User: The target is the N-terminal domain of a glutathione S-transferase from Gammaproteobacteria.

Target sequence: MADLNALSLYHKEHCPFCHKVRAVMTELKLDIPLVDMNANAEEWQRLQSEGGKGMVPCLRIDQGGETQWMYESDDIIEYLRDNFA

Starting nanobody, numbered sequentially along the chain: QVQLVESGGGLVQAGGSLRLACIASGRTRRLKIMAWFRQAPGKEREFVAAIELRDGSTYYGESVKGRFTISRDNAKNTVYLQMNRLKPEDTAVYFCAATEFFGTNLDSENIYQFWGQGTQVTVSS

Computed backbone of the complex, before any changes:
């Protein structure tokens, strides 16, 4: 069972693909924390190293002591609809 | 969502070979990693092998390196486990697992979202 409290969205405010994901979060009334890449250089570096790509939007999930990453706005949107709609 | 179905298990004499298959169906487009785990009676579930579906990179548990080979056929949404030189200690239920996320600890069962029902492999001495 997916845990909403395990999620955070790495994003940039003015990125159109990030806006698409945030719009779906609003539609589904999901209170998922946002991590702003322009304000968090250390998290930007973490995304590049642990996720493998310095790209946003990226959904982070922390589960069972493991951190995992999902890229691509369309994948993230489908995931959110499948698990929280 | 995603369903995983294993096949190819059975009884085999020590030194023999088996090939397991795991077929993924349903919403498989987002799958990134597929893996095999196994569980022997009275033991915890053990990582066997994993494959990244994008580029075919493979990872193996220490107890099976050199004997087992994981491979994929993306056109069939199928992952295989070729098991050679089987030993009685390989006796276990073998489970297929899959995830839509990237991560670094592919041997942790906690990263896998979808699991098959398992297929029994019994290696007789």
């Amino acid at each position: 069972m997916a845990d909403l409290n395990a999620l955070s969205l790495y994003h940039k405010e003015h990125c159109p693909f990030c806006h698409k994901v945030r719009a779906v979060m609003t539609e589904l009334k999901l209170d998922i924390p946002l991590v702003d890449m322009n304000a968090n250089a250390e998290e930007w570096q973490r995304l590049q190293s642990e996720g493998g790509k310095g790209m946003v939007p990226c959904l982070r999930i922390d589960q069972g002591g493991e951190t995992q990453w999902m890229y691509e706005s369309d994948d993230i949107i489908e995931y959110l609809r499948d698990n929280f709609a | 969502q995603v369903q995983l179905v294993e096949s190819g298990g059975g009884l085999v004499q020590a030194g023999g070979s088996l090939r397991l298959a795991c077929i993924a169906s349903g919403r498989t487009r987002r799958l990134k990693i597929m893996a095999w785990f196994r569980q022997a009676p009275g033991k915890e579930r053990e990582f066997v092998a994993a494959i990244e579906l994008r580029d075919g990179s493979t990872y193996y548990g220490e107890s099976v390196k050199g004997r087992f080979t994981i491979s994929r056929d993306n056109a069939k949404n199928t992952v295989y486990l070729q098991m050679n030189r089987l030993k009685p200690e390989d006796t276990a239920v073998y489970f297929c697992a899959a995830t839509e996320f990237f991560g670094t600890n592919l041997d942790s069962e906690n990263i896998y979202q979808f699991w098959g029902q398992g297929t029994q492999v019994t290696v007789s001495s």

Advisor: All structures and outcomes here come from computation, not from experimental measurement.

User: What does R30N+F101W do to the nanobody?

Advisor: R30 lies against target D75, E78 and Y79 and forms salt bridges with E78 and D82, while the binder's F101 nestles among target I61, Q68, W69, M70 and Y79. This design is predicted to bind far more weakly than the start. It has no reliable pose, so lost charge pairing is only a possible cause, and neither substitution can be blamed alone.

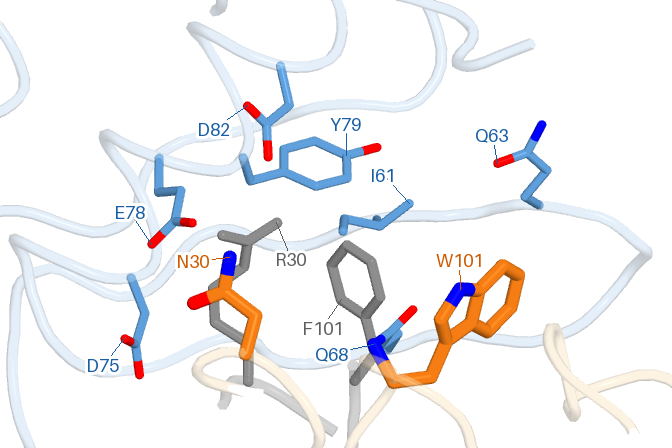
R30N+F101W near target I61, Q68, E78, Y79 and D82, with old side chains gray, new ones orange and target residues blue. The close-ups each come from a single predicted structure, whose polar contacts are dashed; the description keeps to bonds found in a majority of the models.

User: What about R27Y?

Advisor: R27 rests on target D82 and forms a salt bridge with it. The substitution is expected to hurt. Tyrosine hydrogen-bonds to target E78 instead, probably a poor exchange for a positive charge beside an acidic helix.

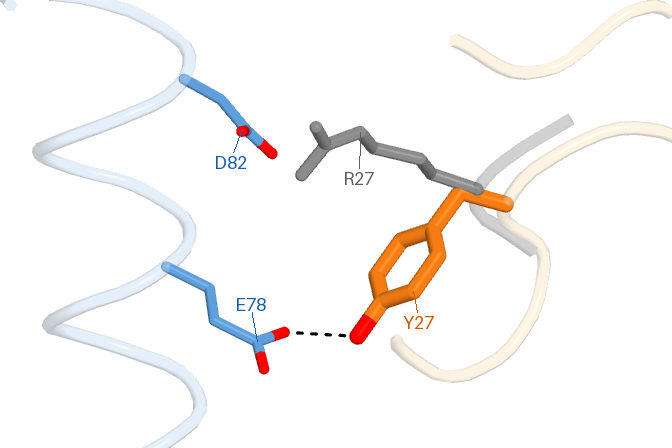
R27Y beside target E78 and D82.

User: How does F102Y+G103S fare?

Advisor: F102 leans on target Y71 and makes a backbone-to-backbone hydrogen bond with W69, while G103 grazes target T67. The pair is predicted to bind more weakly than the start. Its placement is uncertain. Glycine allows backbone shapes that serine disfavors, which might matter in this CDR3 loop.

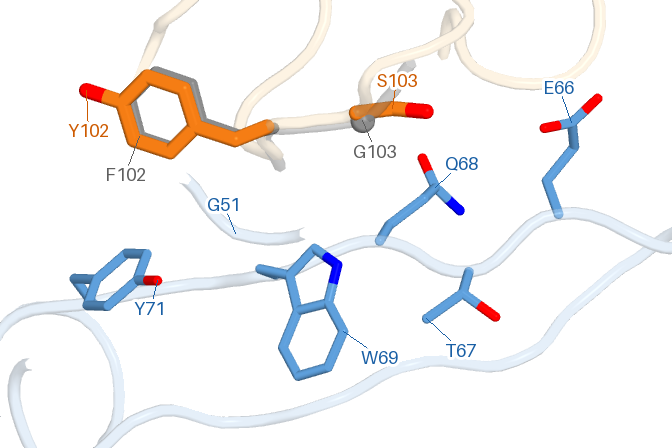
F102Y+G103S with target T67, W69 and Y71.

User: And R29K+I111S?

Advisor: R29 forms salt bridges with target D75 and E78. I111 sits against target E66 and Q68, and its backbone hydrogen-bonds to Q68. Changing both is expected to hurt greatly, and no dependable pose emerges. Lysine keeps the charge, so lost isoleucine packing is a plausible cause, though arginine's reach may matter too.

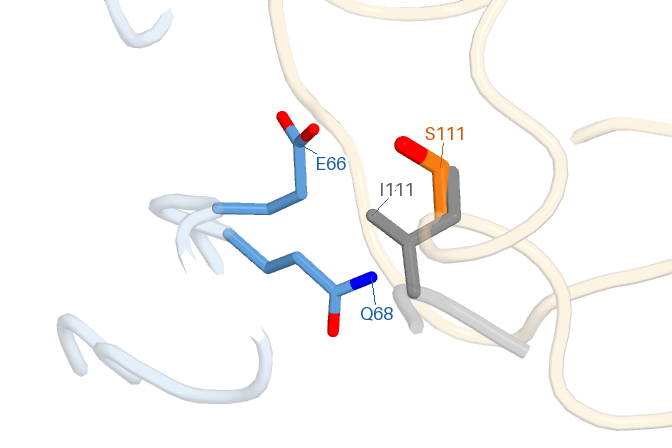
I111S beside target E66 and Q68.

User: What happens with F101M+S108G?

Advisor: F101 occupies the target patch around I61, M70 and Y79, and S108 touches target E66. This design is predicted to bind much more weakly, with no trustworthy contacts to inspect. Flexible methionine may replace a flat ring poorly, or glycine may loosen the loop.

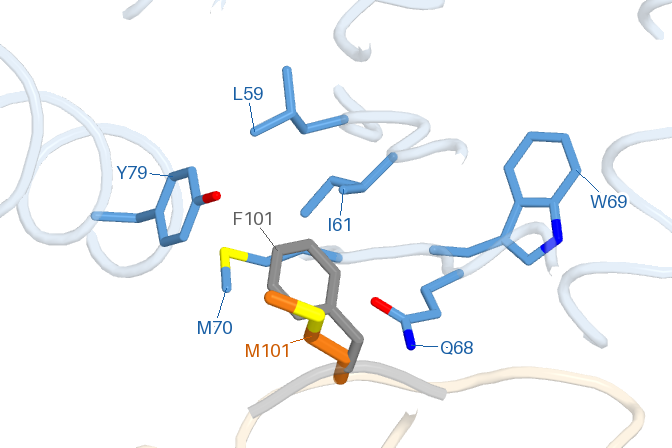
F101M among target L59, I61, Q68, W69, M70 and Y79.

User: What about R30T+F102Q?

Advisor: R30 pairs with target E78 and D82, and F102 lies along target W69 and Y71. These substitutions are expected to hurt badly, leaving the start as the best design so far. The pose is unresolved, but removing a charge and an aromatic ring could weaken two parts of the interface at once.

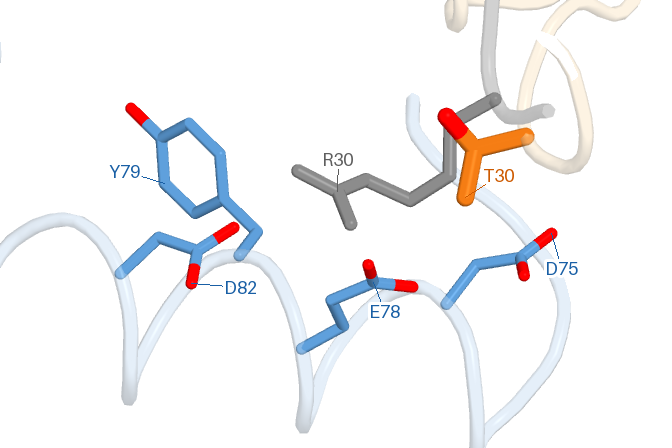
R30T with target D75, E78, Y79 and D82.

User: How does K32R+F102Y compare?

Advisor: K32 forms a salt bridge with target D75, and F102 meets target Y71 and the backbone of W69. This design is predicted to bind more tightly and becomes the best design so far. Both new residues keep those contacts, and the binder's R54 no longer sits close to the like-charged target K53. That relief may contribute, as may arginine's broader charged group, but the credit cannot be divided. Since F102Y is tolerated here, G103S looks the likelier problem in the earlier pairing.

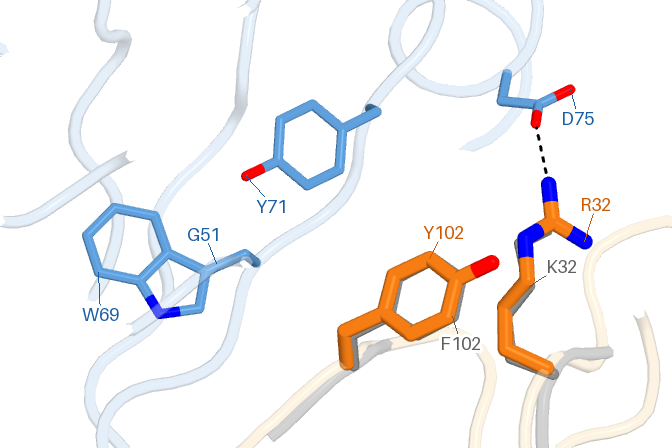
K32R+F102Y with target G51, W69, Y71 and D75.

User: With those two carried forward, what does F101Y+N110S do?

Advisor: F101 contacts the patch around target M70, while N110 rests on target G64 and hydrogen-bonds to its backbone. The pair is expected to hurt severely, and the binder cannot be placed reliably. Burying a tyrosine hydroxyl could be costly, or serine could be too short to reach the target loop.

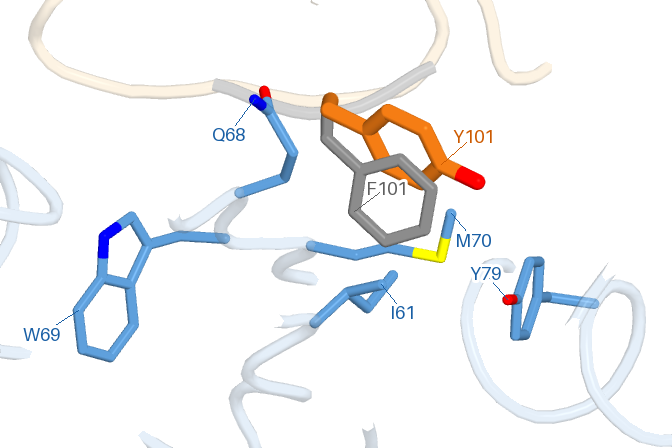
F101Y among target I61, Q68, W69, M70 and Y79.

User: And E100M+F101L?

Advisor: E100 only brushes target M70 and Y79, both of which F101 contacts more fully. The design is predicted to bind far more weakly. Without a credible pose, one can only suggest that leucine covers too little of the patch, and E100M may also contribute.

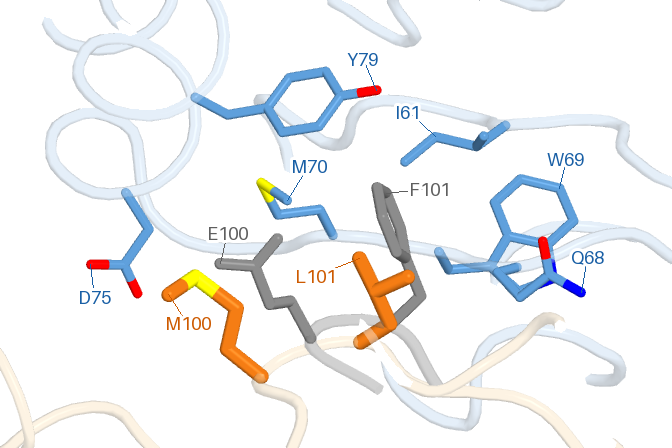
E100M+F101L with target I61, M70, D75 and Y79.

User: What does T104K do?

Advisor: T104 lies against target E50. The substitution is expected to help, and it joins K32R+F102Y in the best design so far. Lysine touches the same glutamate. No salt bridge appears, so the contacts do not settle the reason, though general attraction between opposite charges is plausible.

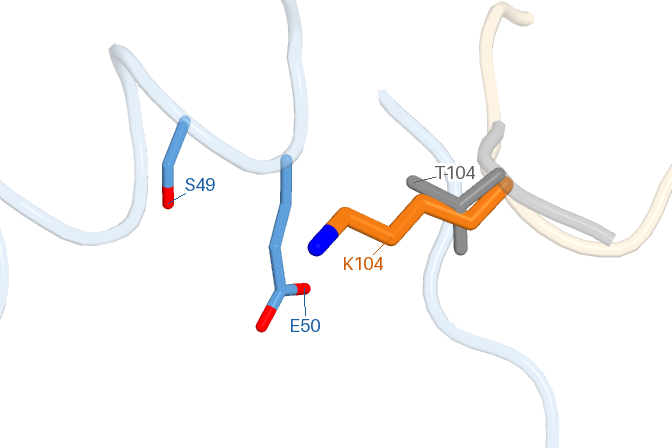
T104K beside target S49 and E50.

User: From there, what about K104D+N110K?

Advisor: K104 contacts target E50, and N110 hydrogen-bonds to the backbone of target G64. This design is predicted to bind much more weakly. The binder's K110 retains the hydrogen bond and packing, whereas D104 only skims target S49 and E50. Repulsion between the two acids is a reasonable inference, although N110K may carry its own cost.

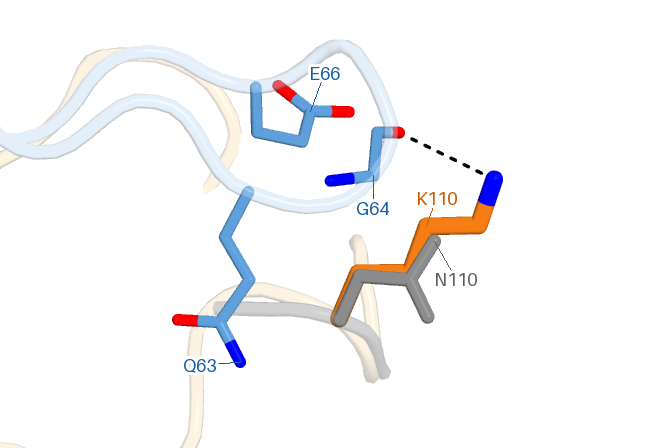
N110K near target Q63, G64 and E66.

User: And K104Y+N110K?

Advisor: Again K104 starts against target E50, and N110 against target G64. This pair is expected to hurt greatly too. Y104 loses the glutamate contact and just grazes target T67, while K110 touches target G64 without the hydrogen bond. Both designs remove K104 and add K110, so either change could explain the losses.

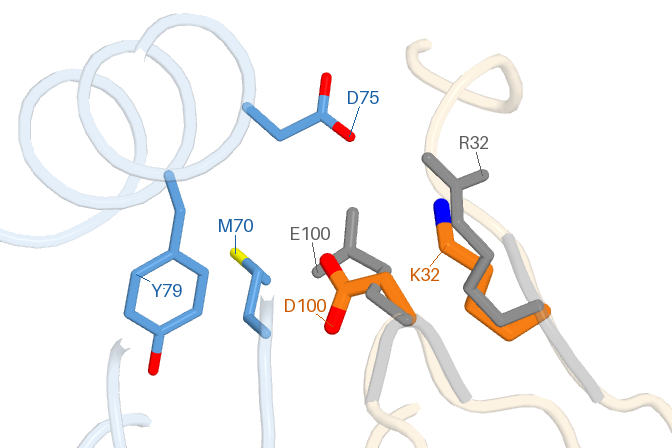
N110K with target Q63, G64 and E66.

User: How does R32K+E100D fare?

Advisor: R32 pairs with target D75, and E100 makes only glancing contact with target M70 and Y79. The design is predicted to bind more weakly. K32 keeps the salt bridge, D100 settles against target M70, and the binder's T99 gains a hydrogen bond to target Q68. These contacts do not explain the loss, which fits a preference for arginine at binder position 32 without proving it.

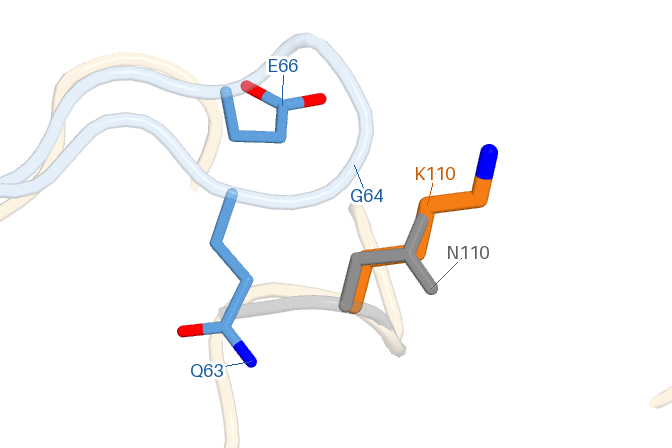
R32K+E100D with target M70, D75 and Y79.

User: What happens with R27K+R30I?

Advisor: In the best design so far, both arginines lie on the target's acidic helix and form salt bridges with its E78 and D82. Replacing them is expected to hurt. K27 keeps its bridges, but I30 makes no lasting contact. The binder's E100 gains packing against target M70, while F101 loses it against target W69. The missing R30 interactions seem the likeliest cause.

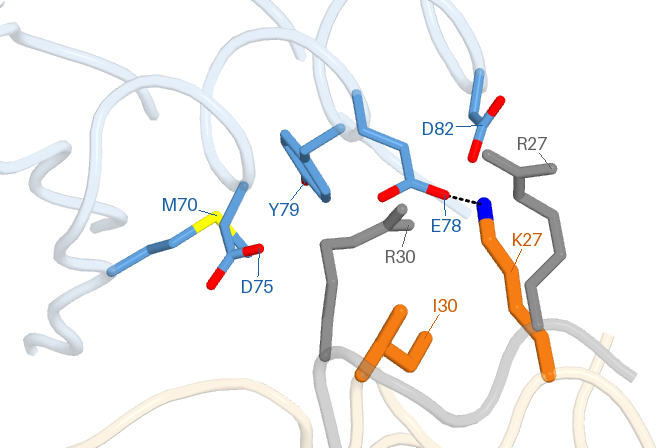
R27K+R30I with target M70, D75, E78, Y79 and D82.

User: What about F101I alone?

Advisor: F101 touches target I61, Q68, W69, M70 and Y79. With isoleucine, the binder is predicted to bind far more weakly and has no dependable pose. This single substitution suggests that hydrophobicity is not enough: a smaller, branched side chain probably cannot cover the surface that a ring does.

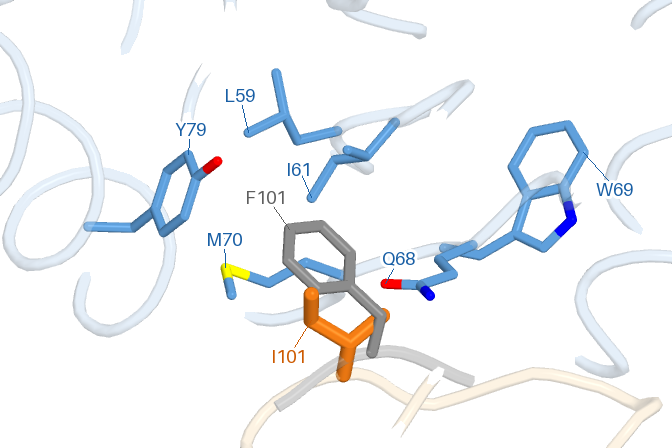
F101I among target L59, I61, Q68, W69, M70 and Y79.

User: And D55G?

Advisor: D55, in CDR2, has no consistent contact with the target. Predicted binding is essentially unchanged, and the substitution is not kept. Glycine finds no partner either, so the aspartate seems to contribute little.

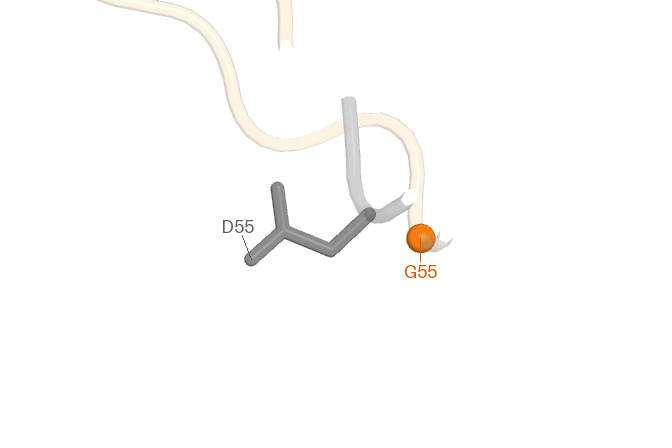
D55G, with no target residue near enough to draw.

User: What does D55E+F101W do?

Advisor: D55 lacks a stable partner, and F101 sits in the patch around target I61, M70 and Y79. This design is predicted to bind far more tightly and becomes the best design so far. E55 forms a salt bridge with target K53, and W101 keeps the old ring's contacts while reaching target L59. The binder's Y102 also gains a hydrogen bond to target K53, though R27 and S108 lose their packing against target D82 and E66, respectively.

A longer acid and a larger ring probably both reach surface that was unused, but neither is tested alone. The result does suggest that R30N was the main liability when it accompanied F101W.

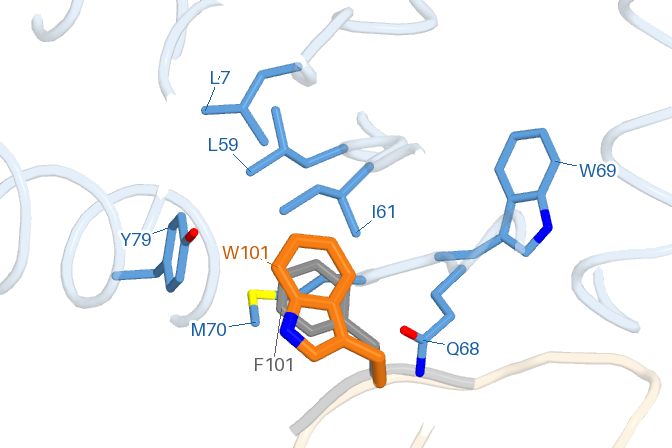
F101W among target L7, L59, I61, Q68, W69, M70 and Y79.

User: Which design is best overall?

Advisor: It carries K32R+D55E+F101W+F102Y+T104K and is predicted to bind far more tightly than the start, with a confidently modelled interface.

Its sequence: QVQLVESGGGLVQAGGSLRLACIASGRTRRLRIMAWFRQAPGKEREFVAAIELREGSTYYGESVKGRFTISRDNAKNTVYLQMNRLKPEDTAVYFCAATEWYGKNLDSENIYQFWGQGTQVTVSS

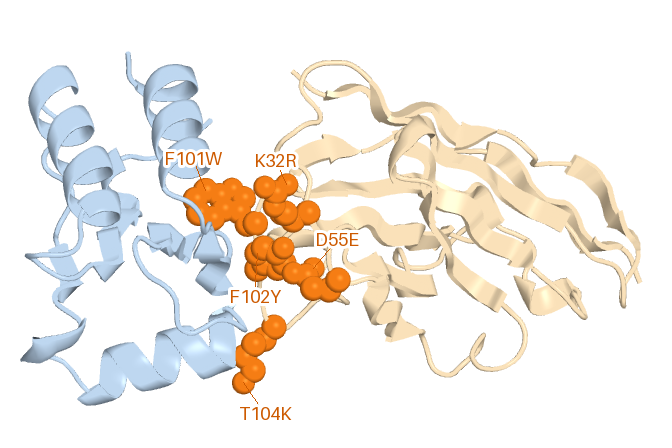
The final complex, with the target pale blue, the binder pale orange and side chains that differ from the start as orange spheres.

User: What does this target want from a binder?

Advisor: The predictions favor positive side chains in CDR1 facing the target's acidic D75, E78 and D82. Arginines at binder positions 27, 29, 30 and 32 supply them, and every design that replaces R30 is expected to bind more weakly.

They also favor a large, mostly nonpolar aromatic at binder position 101, with tryptophan covering the patch formed by target L59, I61, Q68, W69, M70 and Y79. Next to it, the binder's Y102 pairs its backbone with target W69 and rests on Y71. Around this core, complementary charges appear useful, with binder E55 at target K53 and binder K104 at target E50. The binder's N105, S108, N110 and I111 add hydrogen bonds along target G64, E66 and Q68.

The predictions argue against removing positive charge from CDR1 or putting an aliphatic side chain at binder position 101. More tentatively, because these substitutions appear only in pairs, they disfavor tyrosine at 101, an acid or tyrosine at 104, and replacing the binder's G103, N110 or I111.